Client: My target is small ribosomal subunit protein bS20 from Spirochaetota, possibly just one domain of it, and my binder is a 90-residue minibinder.

Target: MAIHKSVLKRERQTDVARLRNRIIKSKVHTAKLRLEQAIISKDKEDSYARLSTFMSEVDKSVKRGIFQRNKGARLKSRATKKVKIAFNEMLVK

Starting design: QNLENANLAIDLNGDGSPEDAENPLVRAQIARIEALVEALGIDEDAEARLDYINAEIDFVEDDDSEEGRIYRRALRIMRRQVEAELRAQQ

In silico complex, binder last:
């Protein structure tokens, strides 16, 4: 009788957490695709804006436990390197 | 019952089927990766392309979405091709 109320509340909270984590994961994927499209289009300004968004979404995913901390660091490092290689950061003055 | 969970049904060919290479969603991912490889200036460097592909597999390996599965299939096809290219250079 009363026991089922606490179980049902915990199940709803678990469902909310699963949905939120799925949304965060989807945002990482979307941010990555938009960053890569900006790089393919050779749009430097858009690429750096998209890099910032991607790094933010990766940080959120690490905080939520979706990615391990070391994986998040690798993803951010690789994304930064891709943008710098694509636009030859050393030639920009 | 366990058909959707059985890797046997997915691995009937067991070799990264040529039909995956003809899947339009998989082909679209391959084309996007090739455009990115060209934009990064590594299209002629097979070792750099392999490193990129392996890094992308690392990103997507835990993604159980349909989009993630399609991307992994594209990456596996491209990895096999690059590995074959590297072997031919020896």
């Amino acid at each position: 009788m009363a026991i089922h109320k606490s179980v049902l509340k915990r199940e709803r909270q678990t469902d909310v957490a699963r949905l939120r984590n799925r949304i965060i994961k989807s945002k990482v994927h979307t941010a990555k695709l938009r960053l890569e499209q900006a790089i393919i289009s050779k749009d430097k300004e858009d690429s750096y804006a998209r890099l910032s968004t991607f790094m933010s979404e990766v940080d959120k995913s690490v905080k939520r436990g979706i990615f391990q901390r070391n994986k998040g660091a690798r993803l951010k490092s690789r994304a930064t390197k891709k943008v710098k290689i694509a636009f030859n950061e050393m030639l920009v003055k | 019952q366990n058909l959707e969970n059985a890797n046997l049904a997915i691995d009937l060919n067991g070799d990264g089927s040529p039909e995956d290479a003809e899947n339009p969603l998989v082909r679209a991912q391959i084309a996007r990766i090739e455009a990115l490889v060209e934009a990064l200036g590594i299209d002629e460097d097979a070792e750099a392309r392999l490193d990129y592909i392996n890094a992308e597999i690392d990103f997507v390996e835990d993604d159980d979405s349909e989009e993630g599965r399609i991307y992994r299939r594209a990456l596996r096809i491209m990895r096999r091709q690059v590995e074959a290219e590297l072997r031919a250079q020896q």

How does the binder sit?

Consultant: All structures and binding outcomes here are computed, not measured. The binder lies against the target's helices mainly through its own second and third helices. From helix 2, A35, L36 and A39 cover the target's I39 and I40, while L40 meets K82 and A86. From helix 3, E56 forms salt bridges with the target's K32 and K82, D58 does so with R74 and R78, and F59 rests against V28, K32 and L75.

Client: What do R32L and S65T do to the binder?

Consultant: Together they are predicted to stabilize the complex, and both are kept. In helix 2, R32 pairs with the target's E36 but lies near its like-charged K32. Leucine gives up both interactions, retains L33 and reaches I40. In the loop, T65 meets the target's R22 and K25, where serine has no steady contact. Either substitution could account for the gain.

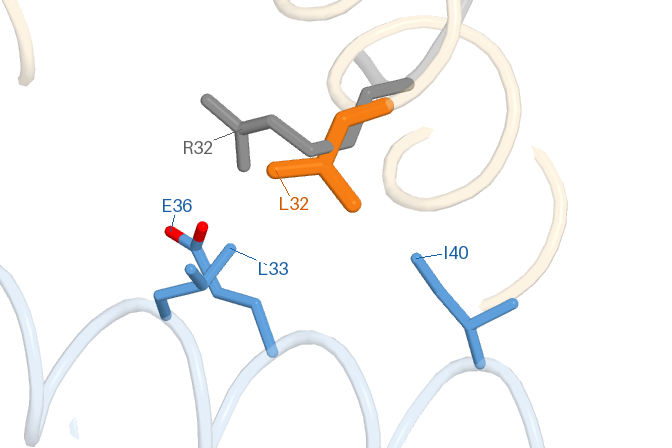
R32L beside target L33, E36 and I40, with the old side chain gray, the new one orange and target residues blue. Throughout, dashed lines are the polar contacts of just the one model drawn; only those that persist from model to model count as bonds in the text.

Client: And F59Y, in helix 3?

Consultant: This variant is superior by the score and becomes the best design so far. The ring still lies against the target's V28, H29, K32 and L75, and a hydrogen bond to H29 appears, as does one from the binder's T65. Tyrosine's hydroxyl plausibly suits this partly polar pocket.

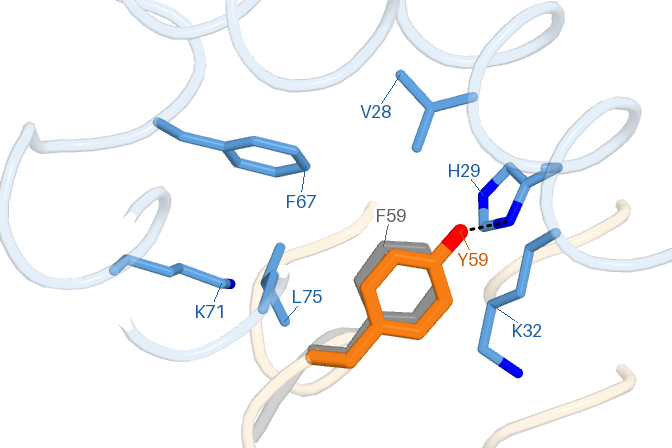
F59Y among target V28, H29, K32 and L75.

Client: How about A35E, L36Y, L40F and D62L?

Consultant: They are expected to hurt, so they are dropped. The binder adopts a different pose. Its E35 pairs with the target's K71 and R78, Y36 leaves the I39 and I40 patch for the region around H29 and F67, F40 only grazes I66, and L62 has no steady partner. The new salt bridges apparently cannot replace the original fit.

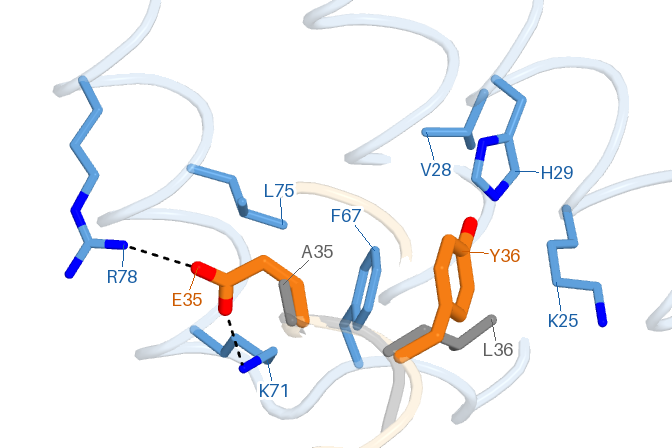
L36Y and A35E near target K25, H29, F67, K71 and R78, with the old binder laid onto the new pose.

Client: What about I10L, in helix 1?

Consultant: The score is essentially level, and I10 stays. Neither side chain has a steady target contact, and a new salt bridge from the binder's D62 to the target's K71 brings no evident benefit.

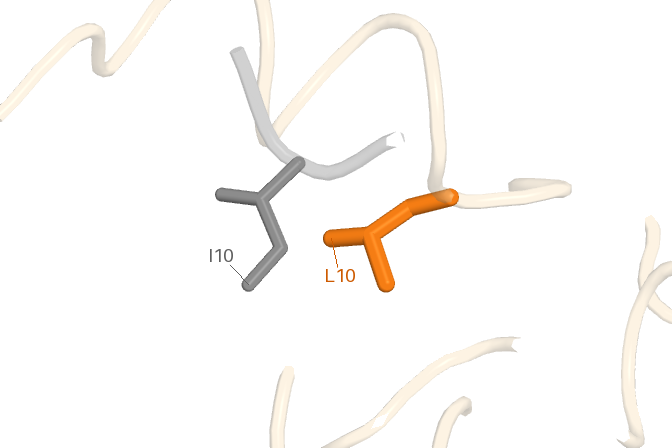
I10L, with the old binder laid onto the new pose and no target residue close enough to draw.

Client: Suppose I combine A31E, L36M, L40F and D62N.

Consultant: That is predicted to destabilize the complex greatly, and none is kept. The pose shifts, and none of the new residues holds a steady contact. Helix 2 loses its hold on the target's I39, I40 and A86, while the binder's loop loses its hydrogen bonds to H29. Blame cannot be assigned to one substitution.

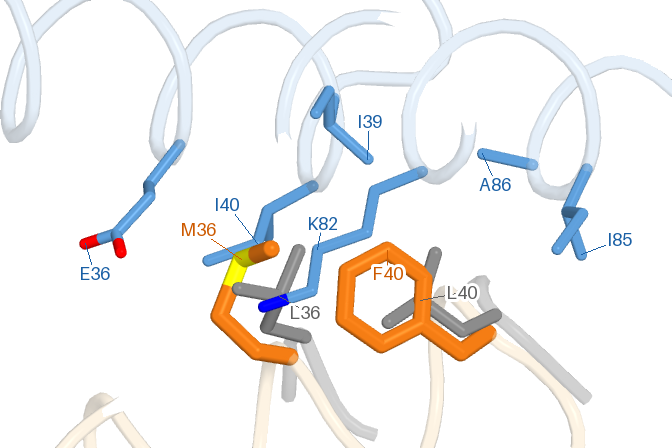
L36M and L40F with target E36, I39, I40, K82 and A86.

Client: And L36M with A39L, L40N and D64W?

Consultant: This variant is far inferior by the score and is discarded. No reliable pose emerges, so I can only reason from the old contacts. Asparagine replaces a leucine lying against the target's K82 and A86, and tryptophan removes the charge that pairs with its K25. Either loss could matter.

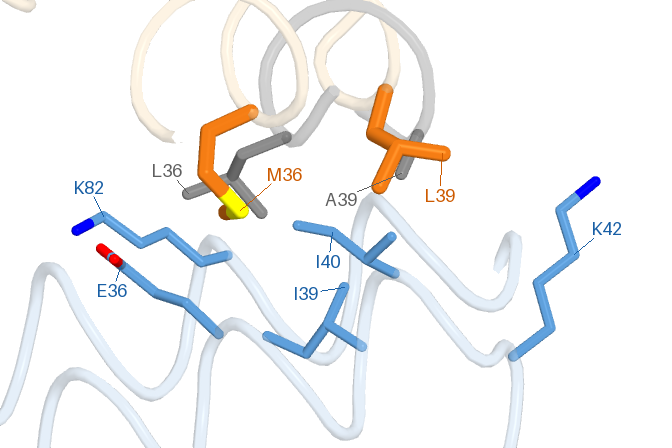
L36M and A39L with target E36, I39, I40 and K42.

Client: What does I33V do?

Consultant: It is expected neither to help nor to hurt, so I33 remains. Although it belongs to helix 2, this position makes no steady target contact with either side chain. The binder's Y52 gains a hydrogen bond to the target's K82, to little effect.

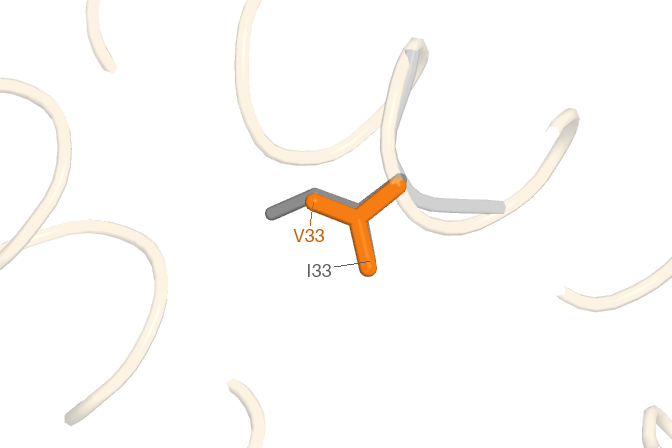
I33V, with no target residue near enough to be drawn.

Client: What happens with D15P, L36M, A48L and D51E?

Consultant: The combination is predicted to stabilize the complex, and all are carried forward in the best design so far. M36 covers the target's E36, I39 and I40 just as leucine does, while P15 and E51 stay out of contact. In helix 3, L48 reaches the target's V92 and K93, which alanine does not. The binder's I42 also meets V92, and its L40 trades A86 for I85. This extended nonpolar surface is a plausible cause, though no substitution is isolated.

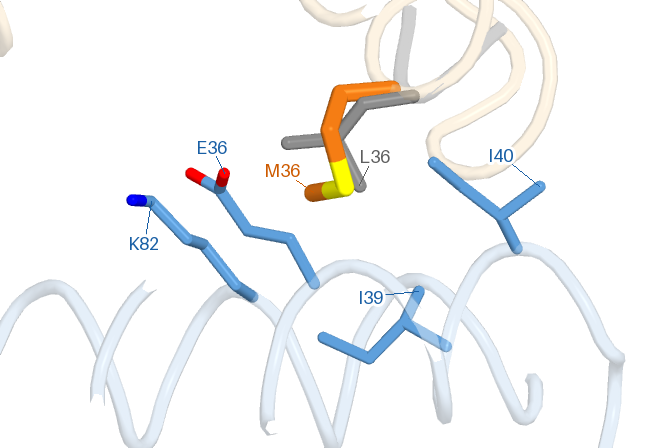
L36M against target E36, I39, I40 and K82.

Client: How does L32M compare?

Consultant: It is about equal by the score, and leucine stays. The binder's L32 now only brushes the target's L33, E36 and I40, whereas methionine settles against I40. Either flexible, nonpolar side chain seems acceptable here.

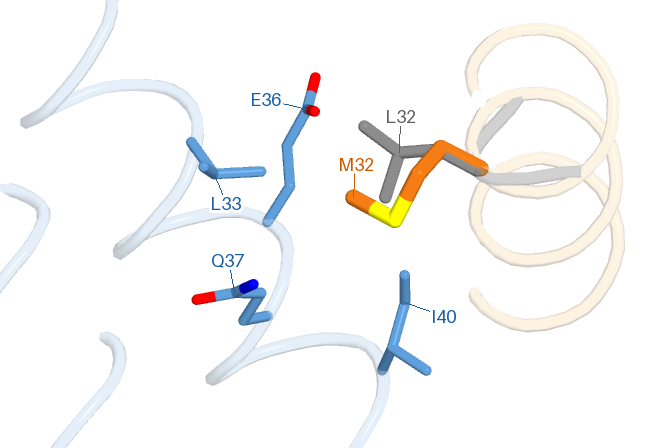
L32M near target L33, E36, Q37 and I40.

Client: And L32E?

Consultant: That substitution is expected to hurt and is not adopted. Glutamate only skims the target's I40, and a negative charge may be unwelcome near that residue and the acidic E36. Farther away, the binder's Y59, D63 and T65 lose contacts with the target's V28, H29 and K25, respectively.

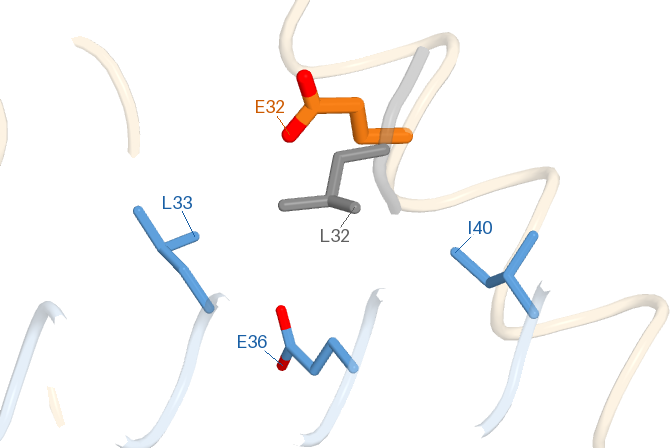
L32E beside target L33, E36 and I40.

Client: What about E56R and V60L, both in helix 3?

Consultant: The pair is predicted to destabilize the complex severely, so both are dropped. The placement becomes too uncertain to read contacts. The binder's E56 bridges the target's K32 and K82, and arginine would put a positive charge between those lysines. That is the likelier cause, since V60 hardly meets the target's H29, but the two are not separated.

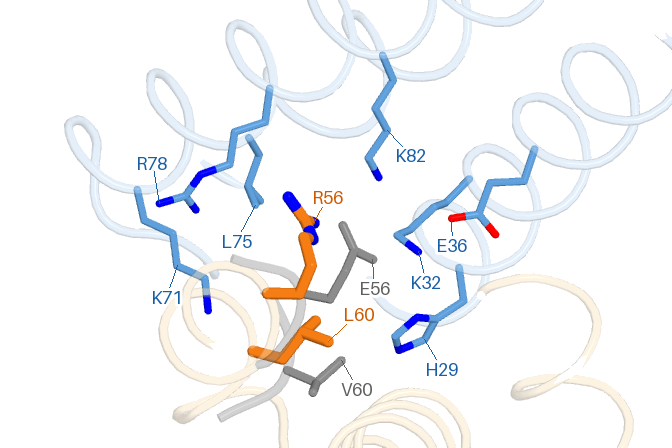
E56R and V60L near target H29, K32, E36 and K82, with the variant laid onto the earlier design's pose.

Client: Take L32V, L48F, Y59W and Y71R together.

Consultant: By the score they are far inferior, and none is retained. V32 touches the target's E36, and F48 holds V92 but loses K93. W59 fills the same pocket and adds the target's F67, yet lacks the hydrogen bond to H29. In helix 4, R71 replaces a hydrogen bond to the target's K32 with a like-charge approach, although it pairs with E36. The lost polar contacts may outweigh the additions.

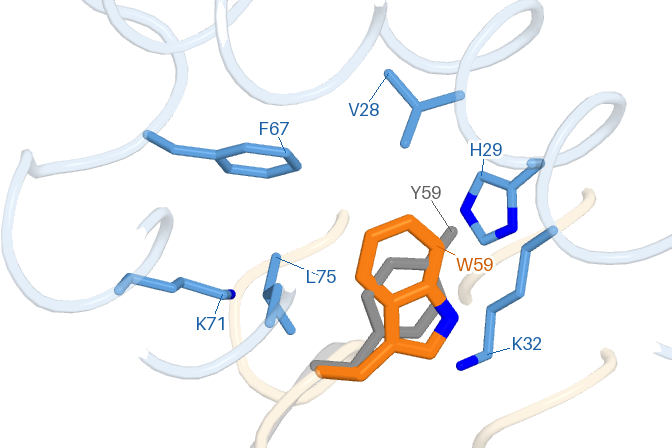
Y59W among target V28, H29, K32, F67 and L75.

Client: What if the binder has L32A, M36L, L40A and D58N?

Consultant: These are expected to hurt badly and are set aside. There is no trustworthy pose. Alanine at 40 would remove most of the side chain lying against the target's K82 and I85, and N58 cannot form salt bridges with R74 and R78. Leucine at 36 is a less likely culprit, since earlier designs accommodate it.

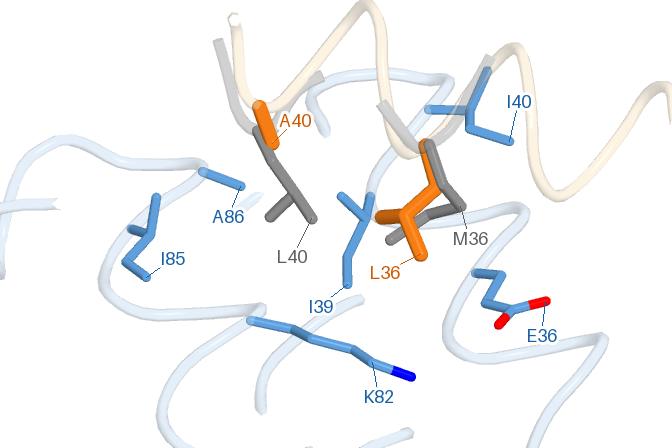
M36L and L40A near target I39, I40, K82 and I85, with the variant laid onto the earlier design's pose.

Client: And A39F alone?

Consultant: It is predicted to destabilize the complex greatly, so alanine stays. A39 sits just within reach of the target's I39 and A86. Phenylalanine presses against I39 and K42, while the binder's L48 loses the target's V92. The ring may be too bulky for the neighboring surfaces to sit together.

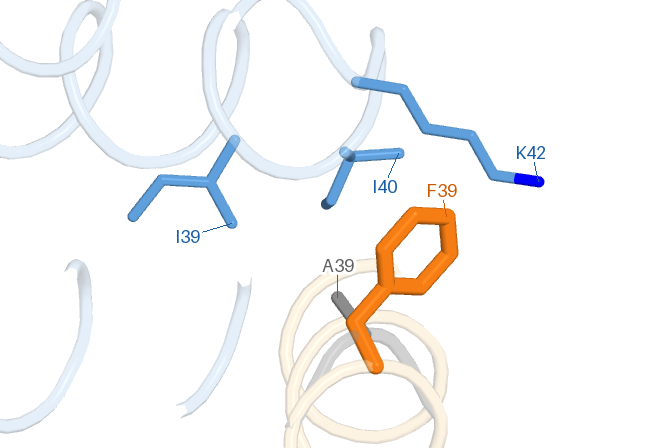
A39F with target I39, I40 and K42.

Client: How do L32Y and D63G fare?

Consultant: This variant is much inferior by the score and is not kept. Y32 gains a hydrogen bond to the target's E36, but G63 loses one to H29. The binder's A39 gains contacts, while its M36, L40 and I42 lose the target's I39, I85 and V92, respectively. The ring may reseat helix 2, or glycine may loosen the loop.

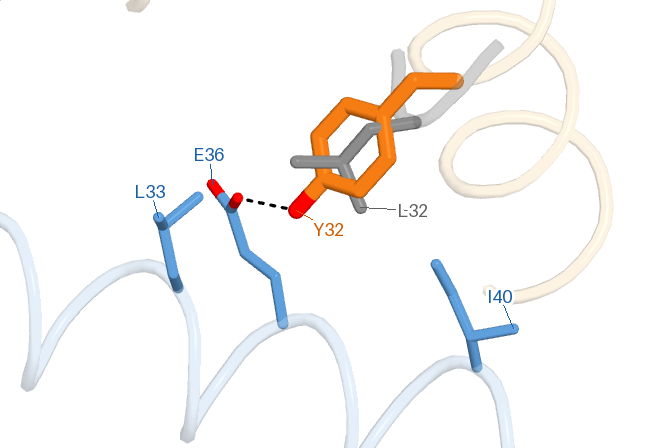
L32Y beside target L33, E36 and I40.

Client: What about L40E, L48V, A55S and E67N?

Consultant: The set is expected to hurt considerably and is dropped. With no dependable pose, the reasons are conjecture. E40 brings charge toward the target's I85, V48 may fall short of V92 and K93, and S55 alters a close contact with R78. N67 shortens a helix 4 side chain that hydrogen bonds to the target's S26.

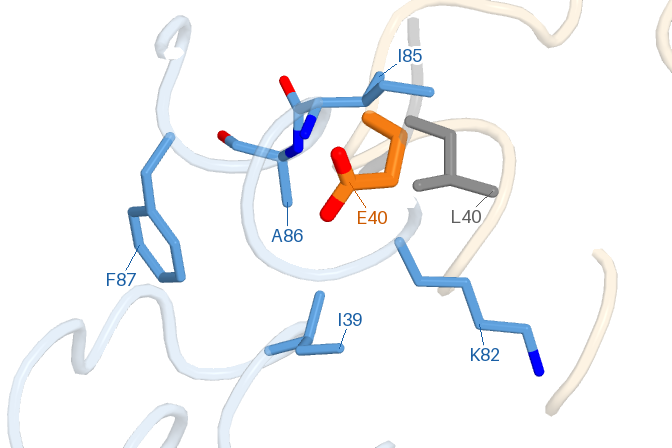
L40E near target I39, K82, I85 and A86, with the variant laid onto the earlier design's pose.

Client: And A39V with Y59F?

Consultant: The complex is predicted to be about as stable as before, so the best design so far stands. V39 fits against the target's I40 and A86. F59 keeps the ring contacts, but the hydrogen bonds from binder positions 59 and 65 to the target's H29 disappear. Since tyrosine is favored when changed alone, valine may be offsetting that loss.

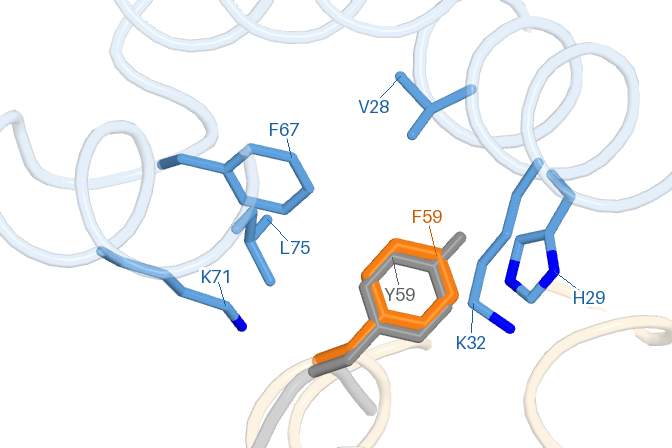
Y59F among target V28, H29, K32 and L75.

Client: Which design is best overall?

Consultant: The one carrying D15P, R32L, L36M, A48L, D51E, F59Y and S65T. It is far superior to the start by the score, and its interface is predicted with confidence.

Final design: QNLENANLAIDLNGPGSPEDAENPLVRAQIALIEAMVEALGIDEDAELRLEYINAEIDYVEDDDTEEGRIYRRALRIMRRQVEAELRAQQ

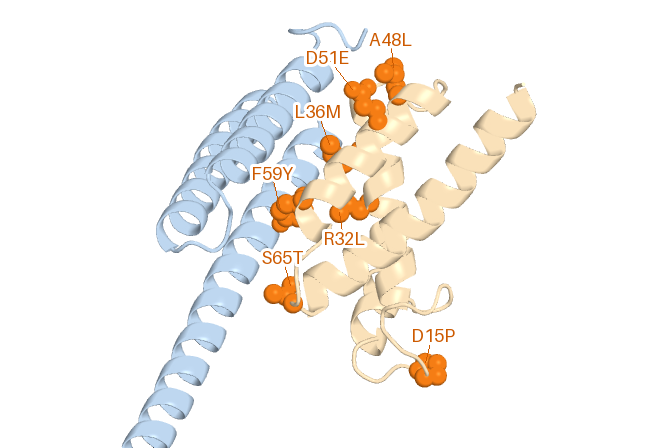
The final complex, with the target pale blue, the binder pale orange and side chains that differ from the start as orange spheres.

Client: So what does this target want from a binder?

Consultant: The predictions favor nonpolar coverage beside acidic anchors. Methionine or leucine at binder position 36, with L40, I42 and L48, covers the target's I39, I40, I85 and V92. Position 32 suits leucine or methionine, and 39 a small side chain. The binder's E56, D58 and D64 complement the target's K32, K82, R74, R78 and K25. Tyrosine at 59 combines packing against the target's V28 and L75 with a hydrogen bond to H29, supported by the binder's D63 and T65, while its E67 and Y71 bond to the target's S26 and K32.

The clearest things to avoid are phenylalanine at 39 and glutamate at 32. Replacing L40 or removing the acidic anchors also looks unfavorable, although that evidence comes only from combined substitutions.